The target is a thioredoxin domain-containing protein from Spirosoma.

Target sequence: MVTYSALPTTASQRPVLLVVTPSEAKKRAEVDQVMETIQTELNPAVQIMRITDTTHPEVVRSFNFSALPAFVLLQQGQELWWHTGQIDSPDVFLELYQQVEIILHKTTKGS

Starting minibinder, 72 residues: MSEEERRRLVREVFRILERHGLKEEAAEIPPEALREMEEIMEELLERGMSPEEVAGIFKYLFRRAARRRRAQ

Modelled complex:
């Protein structure tokens, strides 16, 4: 018996944080700054997907988030948490971390 | 990975989305946005995400995009 079952199980259950970044340099830099902490806190437990208005403008336009930047926590395609618009304080992400901890506790407790 | 393997994995993502009934949603996406979505799929697959994980993300994205176009 090979160990492939462990790899697919781990990869297939991870939640995803979608990050949609505006093209404006100042706002992009603000996102990049908070992303250092977010990546440290969530990686590798949460897959992080970044989309920028610069590289994928038609995708950003098609989803028409009410304000950028936008952050959406997904699990199996279901939206669990979101924030759109200005990042006034890192405190806006406290609920994100709480949602992820809930997901991870359910996963680790079931093992 | 090779270009052939990447294309095969992208086709698998679309097969999964089709099984979830998203053919009509995908048809309403502008071709240029769909091309960009395919580029993103390729990037995620190259990072080692499974086609099922990628499909879950795009299930959300397709449905969000299609809802907005119908509301117009």
């Amino acid at each position: 018996m090979v160990t492939y079952s462990a790899l697919p199980t781990t990869a297939s259950q991870r939640p995803v944080l979608l990050v949609v970044t505006p093209s404006e340099a100042k706002k992009r830099a603000e996102v990049d700054q908070v992303m250092e902490t977010i990546q440290t806190e969530l990686n590798p437990a949460v897959q992080i997907m970044r989309i920028t208005d610069t590289t994928h403008p038609e995708v950003v336009r098609s989803f028409n988030f009410s304000a950028l930047p936008a952050f959406v926590l997904l699990q199996q395609g279901q939206e669990l948490w979101w924030h759109t618009g200005q990042i006034d304080s890192p405190d806006v992400f406290l609920e994100l971390y709480q949602q992820v901890e809930i997901i991870l506790h359910k996963t680790t407790k079931g093992s | 990975m090779s270009e052939e393997e990447r294309r095969r994995l992208v086709r698998e993502v679309f097969r999964i989305l089709e099984r979830h009934g998203l053919k009509e949603e995908a048809a309403e996406i502008p071709p240029e946005a769909l091309r960009e979505m395919e580029e993103i799929m390729e990037e995620l697959l190259e990072r080692g995400m499974s086609p099922e994980e990628v499909a879950g993300i795009f299930k959300y994205l397709f449905r969000r995009a299609a809802r907005r176009r119908r509301a117009q």

All structures and binding outcomes here are computed predictions, with no experimental measurements behind them.

Trial 1 applies E39W/E43V/E53N to the starting binder. Its Glu39 and Glu43 graze target His56, while its Glu53 lies against target Ala11 and Ser12 and forms a salt bridge with Arg14. The combination appears to impair predicted binding severely, and the starting design remains the incumbent. Trp39 and Val43 find no lasting partner; Asn53 touches target Val16 and hydrogen-bonds to Gln47 and the backbone of Ala11 and Arg14. These neutral bonds may not replace the salt bridge, although no single change is isolated.

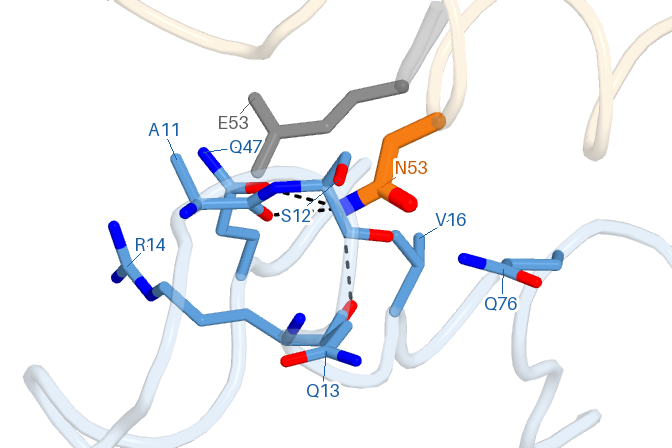
E53N near target Ala11, Ser12, Arg14 and Gln47, with the old side chain gray, the new one orange and target residues blue. Only one of the repeated predictions is pictured each time, with dashes for its possible hydrogen bonds; the text goes by what most predictions agree on, which may be fewer bonds.

Trial 2 makes L44A/M49F. Binder Leu44, in helix 3, contacts target Met49, and the binder's own Met49, in the following loop, contacts target Gln47. For binding to the target, the pair is predicted to be beneficial, and it becomes the incumbent. Ala44 keeps only a faint contact, but Phe49 spreads across target strand residues Val16, Gln47, Ile48 and Met49. The ring probably covers this largely nonpolar patch more fully, perhaps using room freed by alanine.

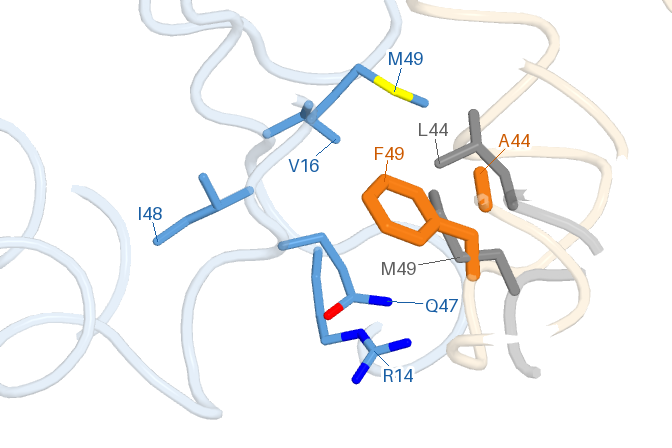
L44A/M49F beside target Val16, Gln47, Ile48 and Met49.

Trial 3 tests I40R in helix 3, where isoleucine nestles among target Met49, Ile51, His56 and Val59. The modelled variant is likely a poorer binder than the incumbent and is dropped. Arg40 only brushes target Met49 and Arg50, and nearby binder residues lose contacts with target Glu58. A long, charged side chain seems ill suited to this mostly hydrophobic site.

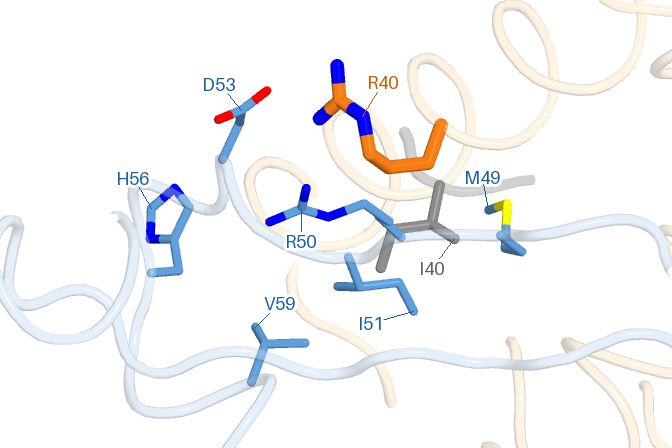
I40R with target Met49, Arg50, Ile51, His56 and Val59.

Trial 4 places E52R/R64Q in helix 4. Binder Glu52 grazes target Ser12, and binder Arg64 rests on target Phe65 while hydrogen-bonding to the backbone of Phe63 and Asn64. Introducing the pair leaves predicted affinity about level, so the incumbent stays. Arg52 and Gln64 lightly touch target Gln13 and Glu79, respectively. Binder Arg68 picks up a hydrogen bond to the target Phe63 backbone, which may compensate.

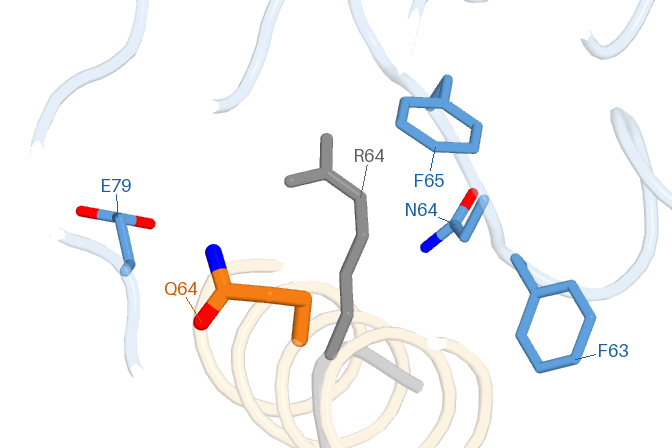
R64Q near target Phe63, Asn64, Phe65 and Glu79.

Trial 5, E32D, shortens a helix 3 residue that lies against target Glu58. In the prediction, the variant looks neither better nor worse than the incumbent and is not kept. Asp32 preserves both the contact and the charge, which probably explains the tie.

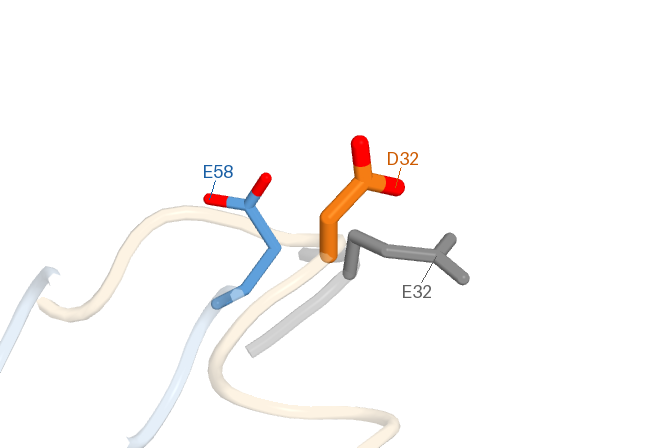
E32D beside target Glu58.

Trial 6 combines A33R/I40N/F49L. In the binder, Ala33 touches target Glu58, Ile40 fills the site around target Ile51 and Val59, and Phe49 covers the strand patch. Computed binding is far down against the incumbent, which stands. Arg33 gains a salt bridge to target Glu58, but Asn40 scarcely reaches target Met49 and Ile51, and Leu49 gives up target Val16 and Ile48. The lost nonpolar contact plausibly outweighs the new charge pair.

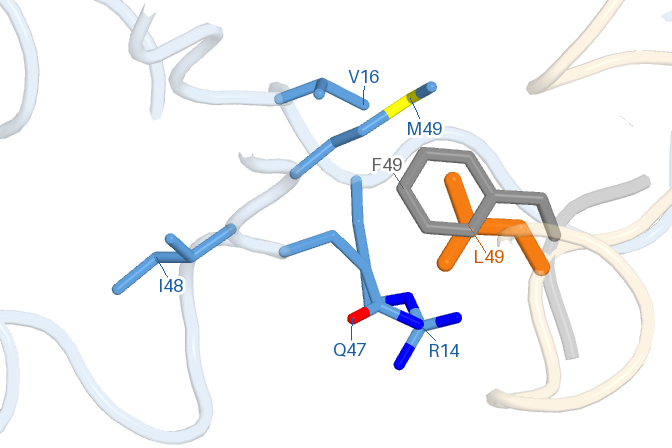
F49L against target Val16, Gln47, Ile48 and Met49.

Trial 7 makes G48H/F49S/Y60L. Next to binder Phe49 on the strand patch, the Gly48 backbone hydrogen-bonds to target Arg14 and Gln47. Binder Tyr60, in helix 4, contacts target Leu18, Val72 and Leu74 and hydrogen-bonds to Glu79. The set appears to impair predicted binding greatly and is discarded. His48 disengages, Ser49 offers only a hydrogen bond to target Gln47, and Leu60 touches just target Leu74 and Glu79. Removing both aromatic rings is a likely cost, though replacing glycine may also disturb the loop.

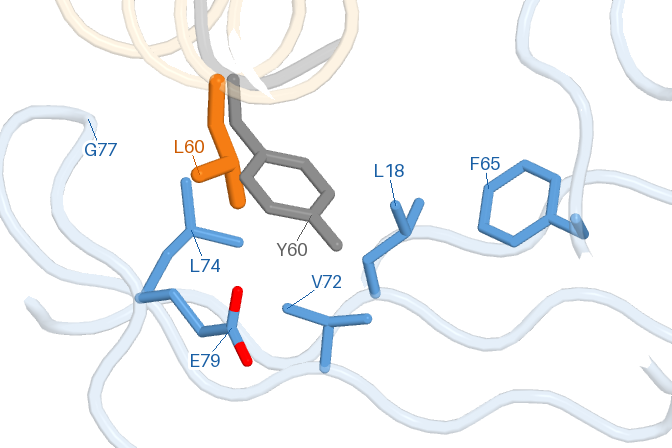
Y60L among target Leu18, Val72, Leu74 and Glu79.

Trial 8 pairs I40M/E53R. Binder Ile40 occupies its hydrophobic site, and binder Glu53 contacts target Ser12 and pairs with Arg14. For predicted binding, the changes are very harmful, and neither is retained. Met40 reaches the same target residues as isoleucine. Arg53 hydrogen-bonds to target Gln47 and the backbone of Ser12 and Arg14, but the salt bridge is gone. Placing a positive charge beside target Arg14 is the more evident liability, though a poorer fit of methionine cannot be excluded.

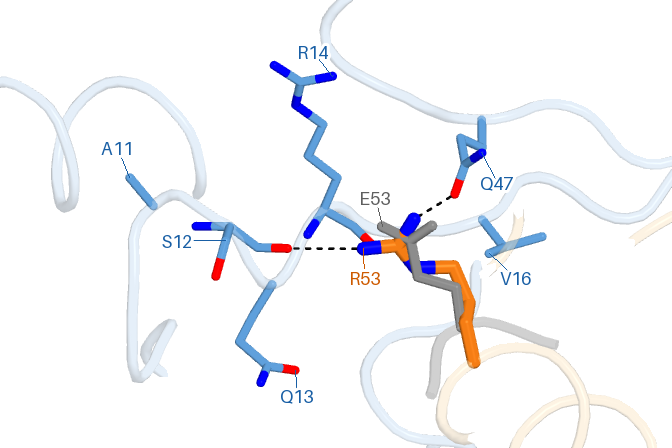
E53R near target Ser12, Arg14, Val16 and Gln47.

Trial 9 tests E52R alone, at a glutamate that only skims target Ser12. The modelled variant is likely on par with the incumbent and is not adopted. Arg52 skims target Gln13 instead, suggesting that this position is too peripheral for its charge to matter much.

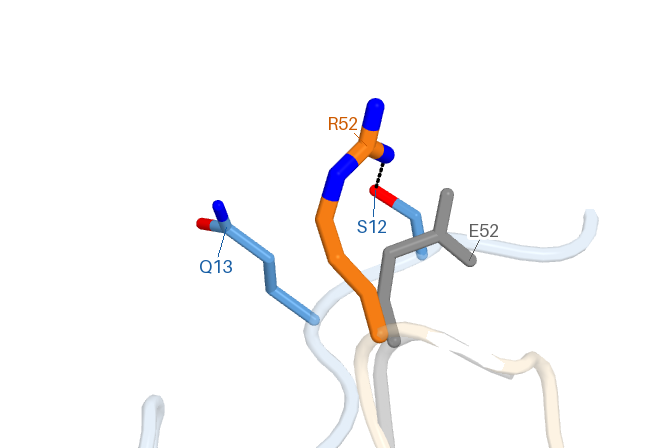
E52R beside target Ser12 and Gln13.

Trial 10, G56A, adds a methyl group in helix 4, where glycine just reaches target Gly77. Introducing it keeps computed affinity about the same, and the incumbent stays. Ala56 settles against target Gln76 while binder Ser50 loses its hold on target Ser12, so gain and loss may cancel.

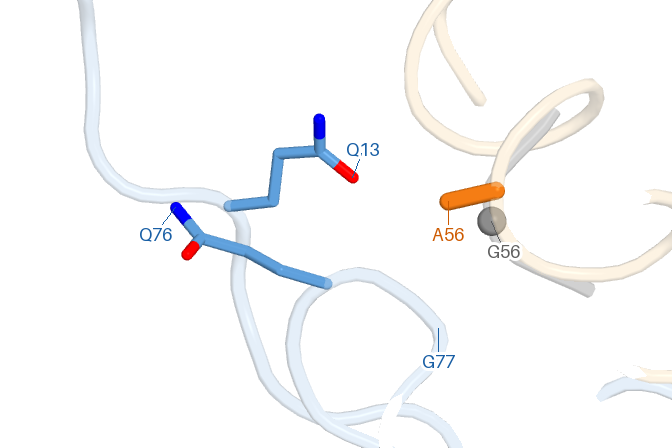
G56A near target Gln13, Gln76 and Gly77.

Trial 11 makes E36I in helix 3. The glutamate lies against target His56 and Glu58 and hydrogen-bonds to the backbone of Glu58 and Val59. The variant looks like a worse binder than the incumbent in the prediction and is set aside. Ile36 touches target His56 and Val59 but cannot form those bonds. The carboxylate probably caps exposed backbone amides at the start of the target helix, which would explain why an acid suits a spot so near target Glu58.

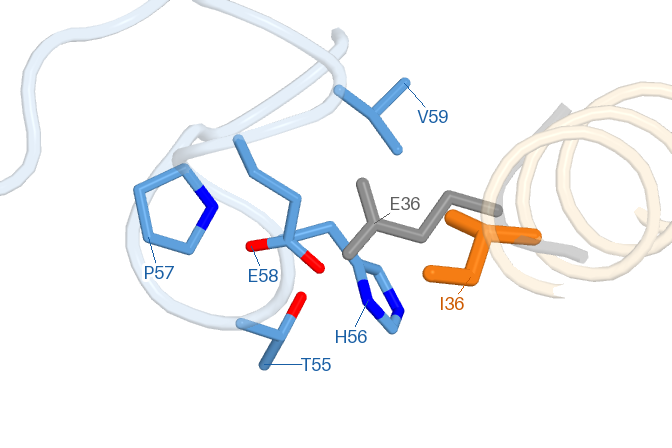
E36I with target His56, Pro57, Glu58 and Val59.

Trial 12, I40A, trims the binder side chain that meets target Met49, Ile51, His56 and Val59. Predicted binding is sharply down against the incumbent, so isoleucine stays. Ala40 reaches only target His56, and several hydrogen bonds elsewhere disappear. This single change suggests that nonpolar bulk here both fills the site and helps seat the binder.

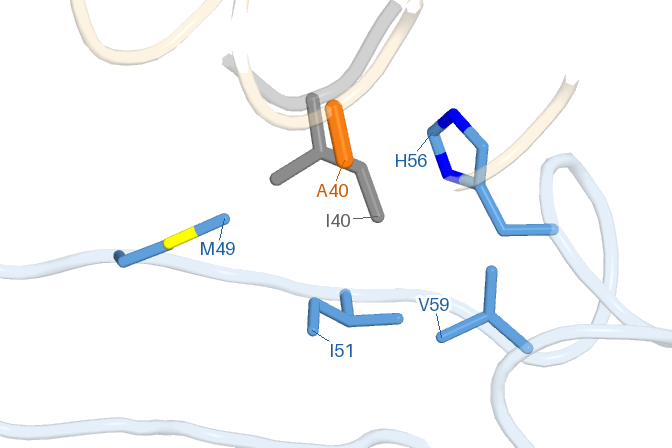
I40A among target Met49, Ile51, His56 and Val59.

Trial 13 tests L61Q in helix 4, where leucine rests against target Phe63 and Phe65. L61Q appears to improve predicted binding and joins L44A/M49F in the incumbent. Gln61 stays against target Phe63 and now also touches and hydrogen-bonds to Ser62. Glutamine likely suits this mixed surface because its methylene groups can lie along a ring while its amide finds a polar partner.

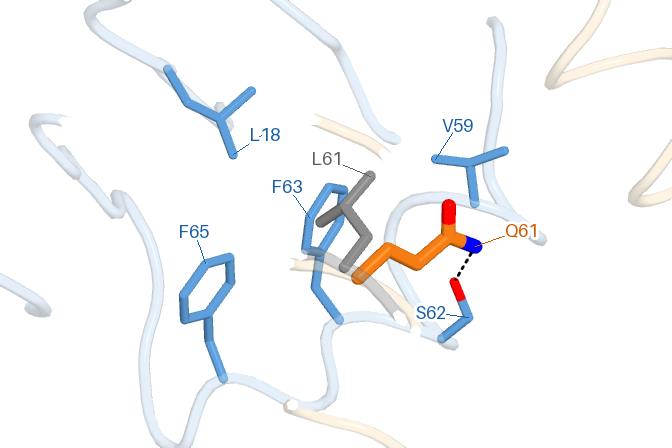
L61Q beside target Ser62, Phe63 and Phe65.

Trial 14 makes G48S in the binder loop, where the glycine backbone hydrogen-bonds to target Gln47. For computed binding, the change is inconsequential, and it is not carried forward. Ser48 keeps that bond and adds one to target Arg14. Both use the binder's main chain, so the small side chain probably contributes little.

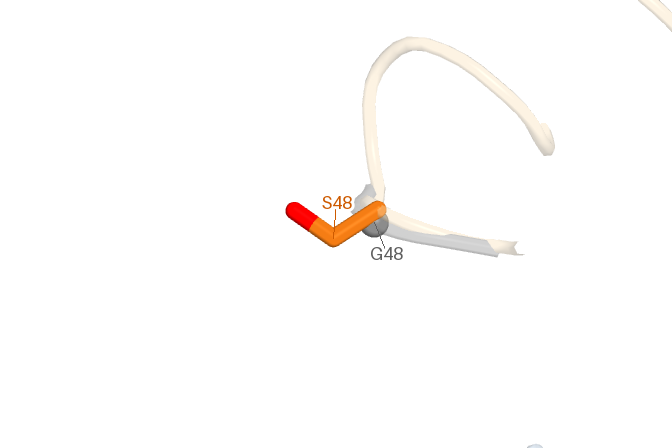
G48S in the binder, with no target residue close enough to be drawn.

Trial 15 combines E36I/Y60R/Q61A. Binder Glu36 bonds to the backbone of target Glu58 and Val59, and binder Gln61 engages target Ser62 and Phe63. Binder Tyr60 now spans target Leu18, Phe63, Phe65, Val72, Leu74 and Glu79. The modelled variant is likely a far poorer binder than the incumbent and is dropped. It cannot be placed reliably on the target, so no new contacts explain the result. E36I is already unfavorable alone, and losing the tyrosine ring and glutamine amide may compound it.

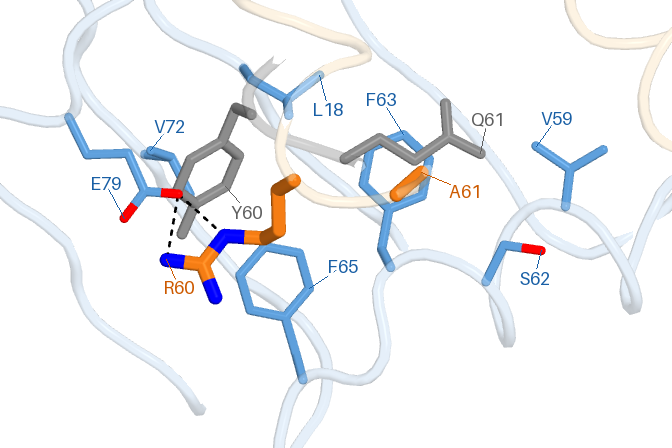
Y60R/Q61A with target Leu18, Ser62, Phe63, Phe65, Val72 and Glu79.

Trial 16 makes R47M/F49R. Binder Arg47, at the end of helix 3, has no persistent partner, whereas binder Phe49 covers target Val16 and Gln47 through Met49. Introducing the pair lowers predicted affinity substantially, and the incumbent stands. Met47 grazes target Ile48, while Arg49 holds only target Gln47 and sits close to Arg14. Charge repulsion and the uncovered nonpolar patch are both plausible causes.

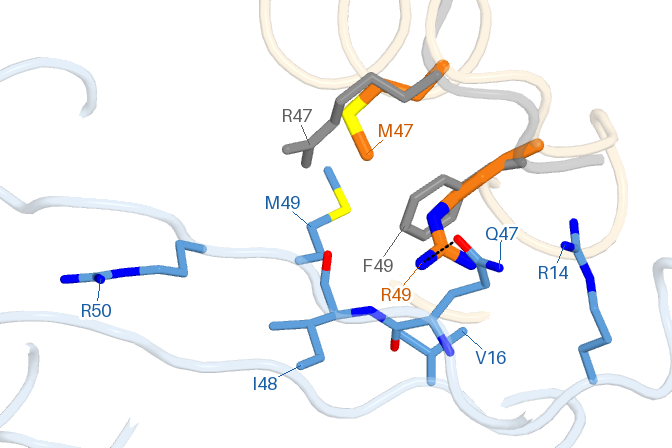
R47M/F49R near target Arg14, Val16, Gln47, Ile48 and Met49.

Trial 17 tests F49S/E52S, replacing the same ring and a binder glutamate that leans on target Gln13. In the prediction, the variant looks like a worse binder than the incumbent and is not kept. Ser49 touches and hydrogen-bonds to target Gln47 alone, and Ser52 skims target Ser12 and Gln13. Because position 52 tolerates arginine, the missing ring is the likelier cause.

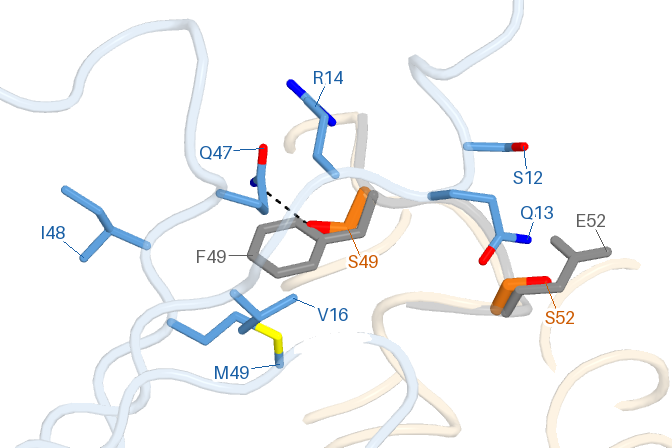
F49S/E52S with target Ser12, Gln13, Val16, Gln47 and Met49.

Trial 18 applies I29E/I57V/R68A. Binder Ile29 sits in a loop without a stable target contact; in helix 4, Ile57 meets target Val16 and Met49, and binder Arg68 meets target Asn64. Computed binding is up against the incumbent, and all three changes are carried forward. Glu29 hydrogen-bonds to target Ser62, while the smaller Val57 and Ala68 keep their predecessors' partners. Binder Glu53 also regains its salt bridge with target Arg14. These polar contacts may account for the gain, but the changes are not tested separately.

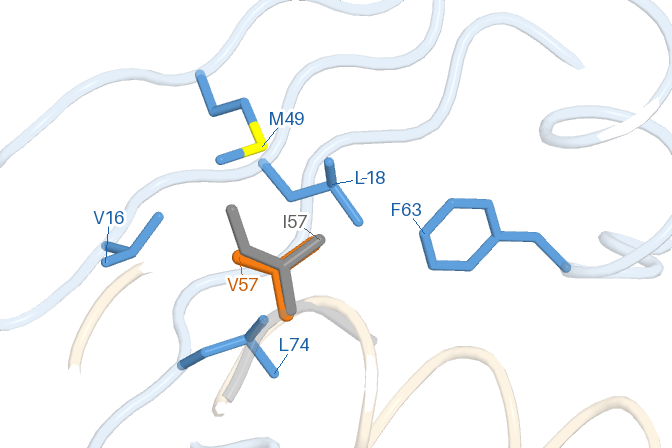
I57V among target Val16, Leu18, Met49, Phe63 and Leu74.

Trial 19 makes E29L/E36K/E53A. These binder glutamates bond, respectively, to target Ser62, the backbone of Glu58 and Val59, and Arg14. The set appears to impair predicted binding severely and is discarded. Leu29 loses contact, Lys36 trades the backbone bonds for a salt bridge with target Glu58, and Ala53 only grazes target Val16 and Gln47. The new charge pair apparently cannot replace what the glutamates supply together.

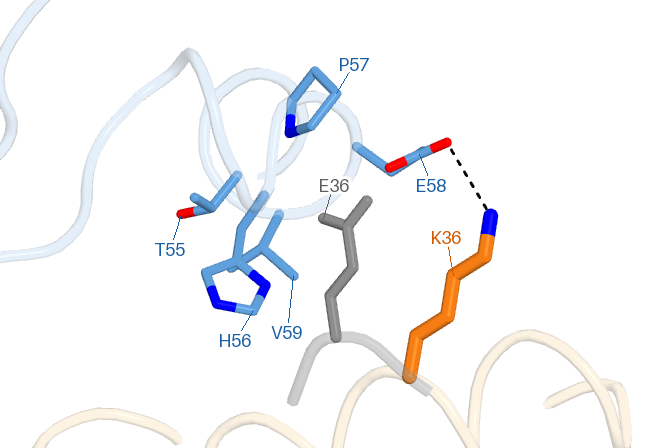
E36K beside target His56, Pro57, Glu58 and Val59.

The best design overall is that of trial 18, carrying I29E/L44A/M49F/I57V/L61Q/R68A. It is predicted to bind far better than the starting design, and its interface is modelled with confidence.

Final sequence: MSEEERRRLVREVFRILERHGLKEEAAEEPPEALREMEEIMEEALERGFSPEEVAGVFKYQFRRAARARRAQ

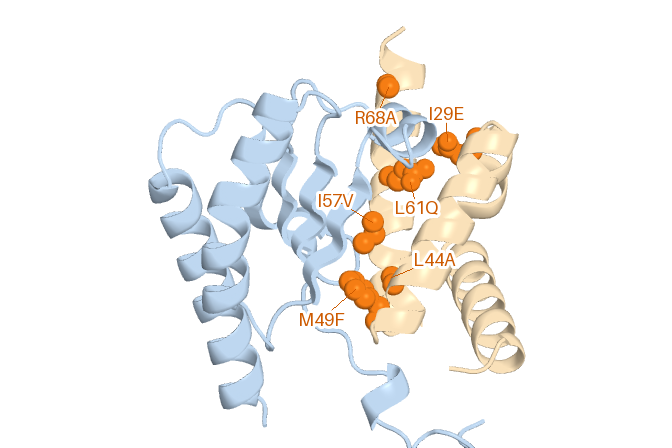
The whole final complex, with the target pale blue, the binder pale orange and side chains that differ from the start as orange spheres.

The predictions favor a binder anchored by nonpolar side chains. The clearest case is isoleucine at binder position 40, against target Met49, Ile51, His56 and Val59. They also favor phenylalanine at 49 over target Val16 and Gln47 through Met49, and tyrosine at 60, spanning the surface around target Leu18, Val72 and Leu74 and bonding to Glu79, though the evidence for both rings comes from combined changes.

Around these anchors, they favor glutamate at binder position 36 for the backbone of target Glu58 and Val59, and glutamine at 61 for target Ser62 and Phe63. Combined changes also point to glutamate at 53 for target Arg14, and possibly at 29 for target Ser62. Binder positions 32, 52 and 56 tolerate the single changes tried, as 48 does serine. The changes to avoid, on these predictions, are a small or polar residue at 40, loss of the ring at 49 or 60, loss of the carboxylate at 36 or 53, and positive charge next to target Arg14.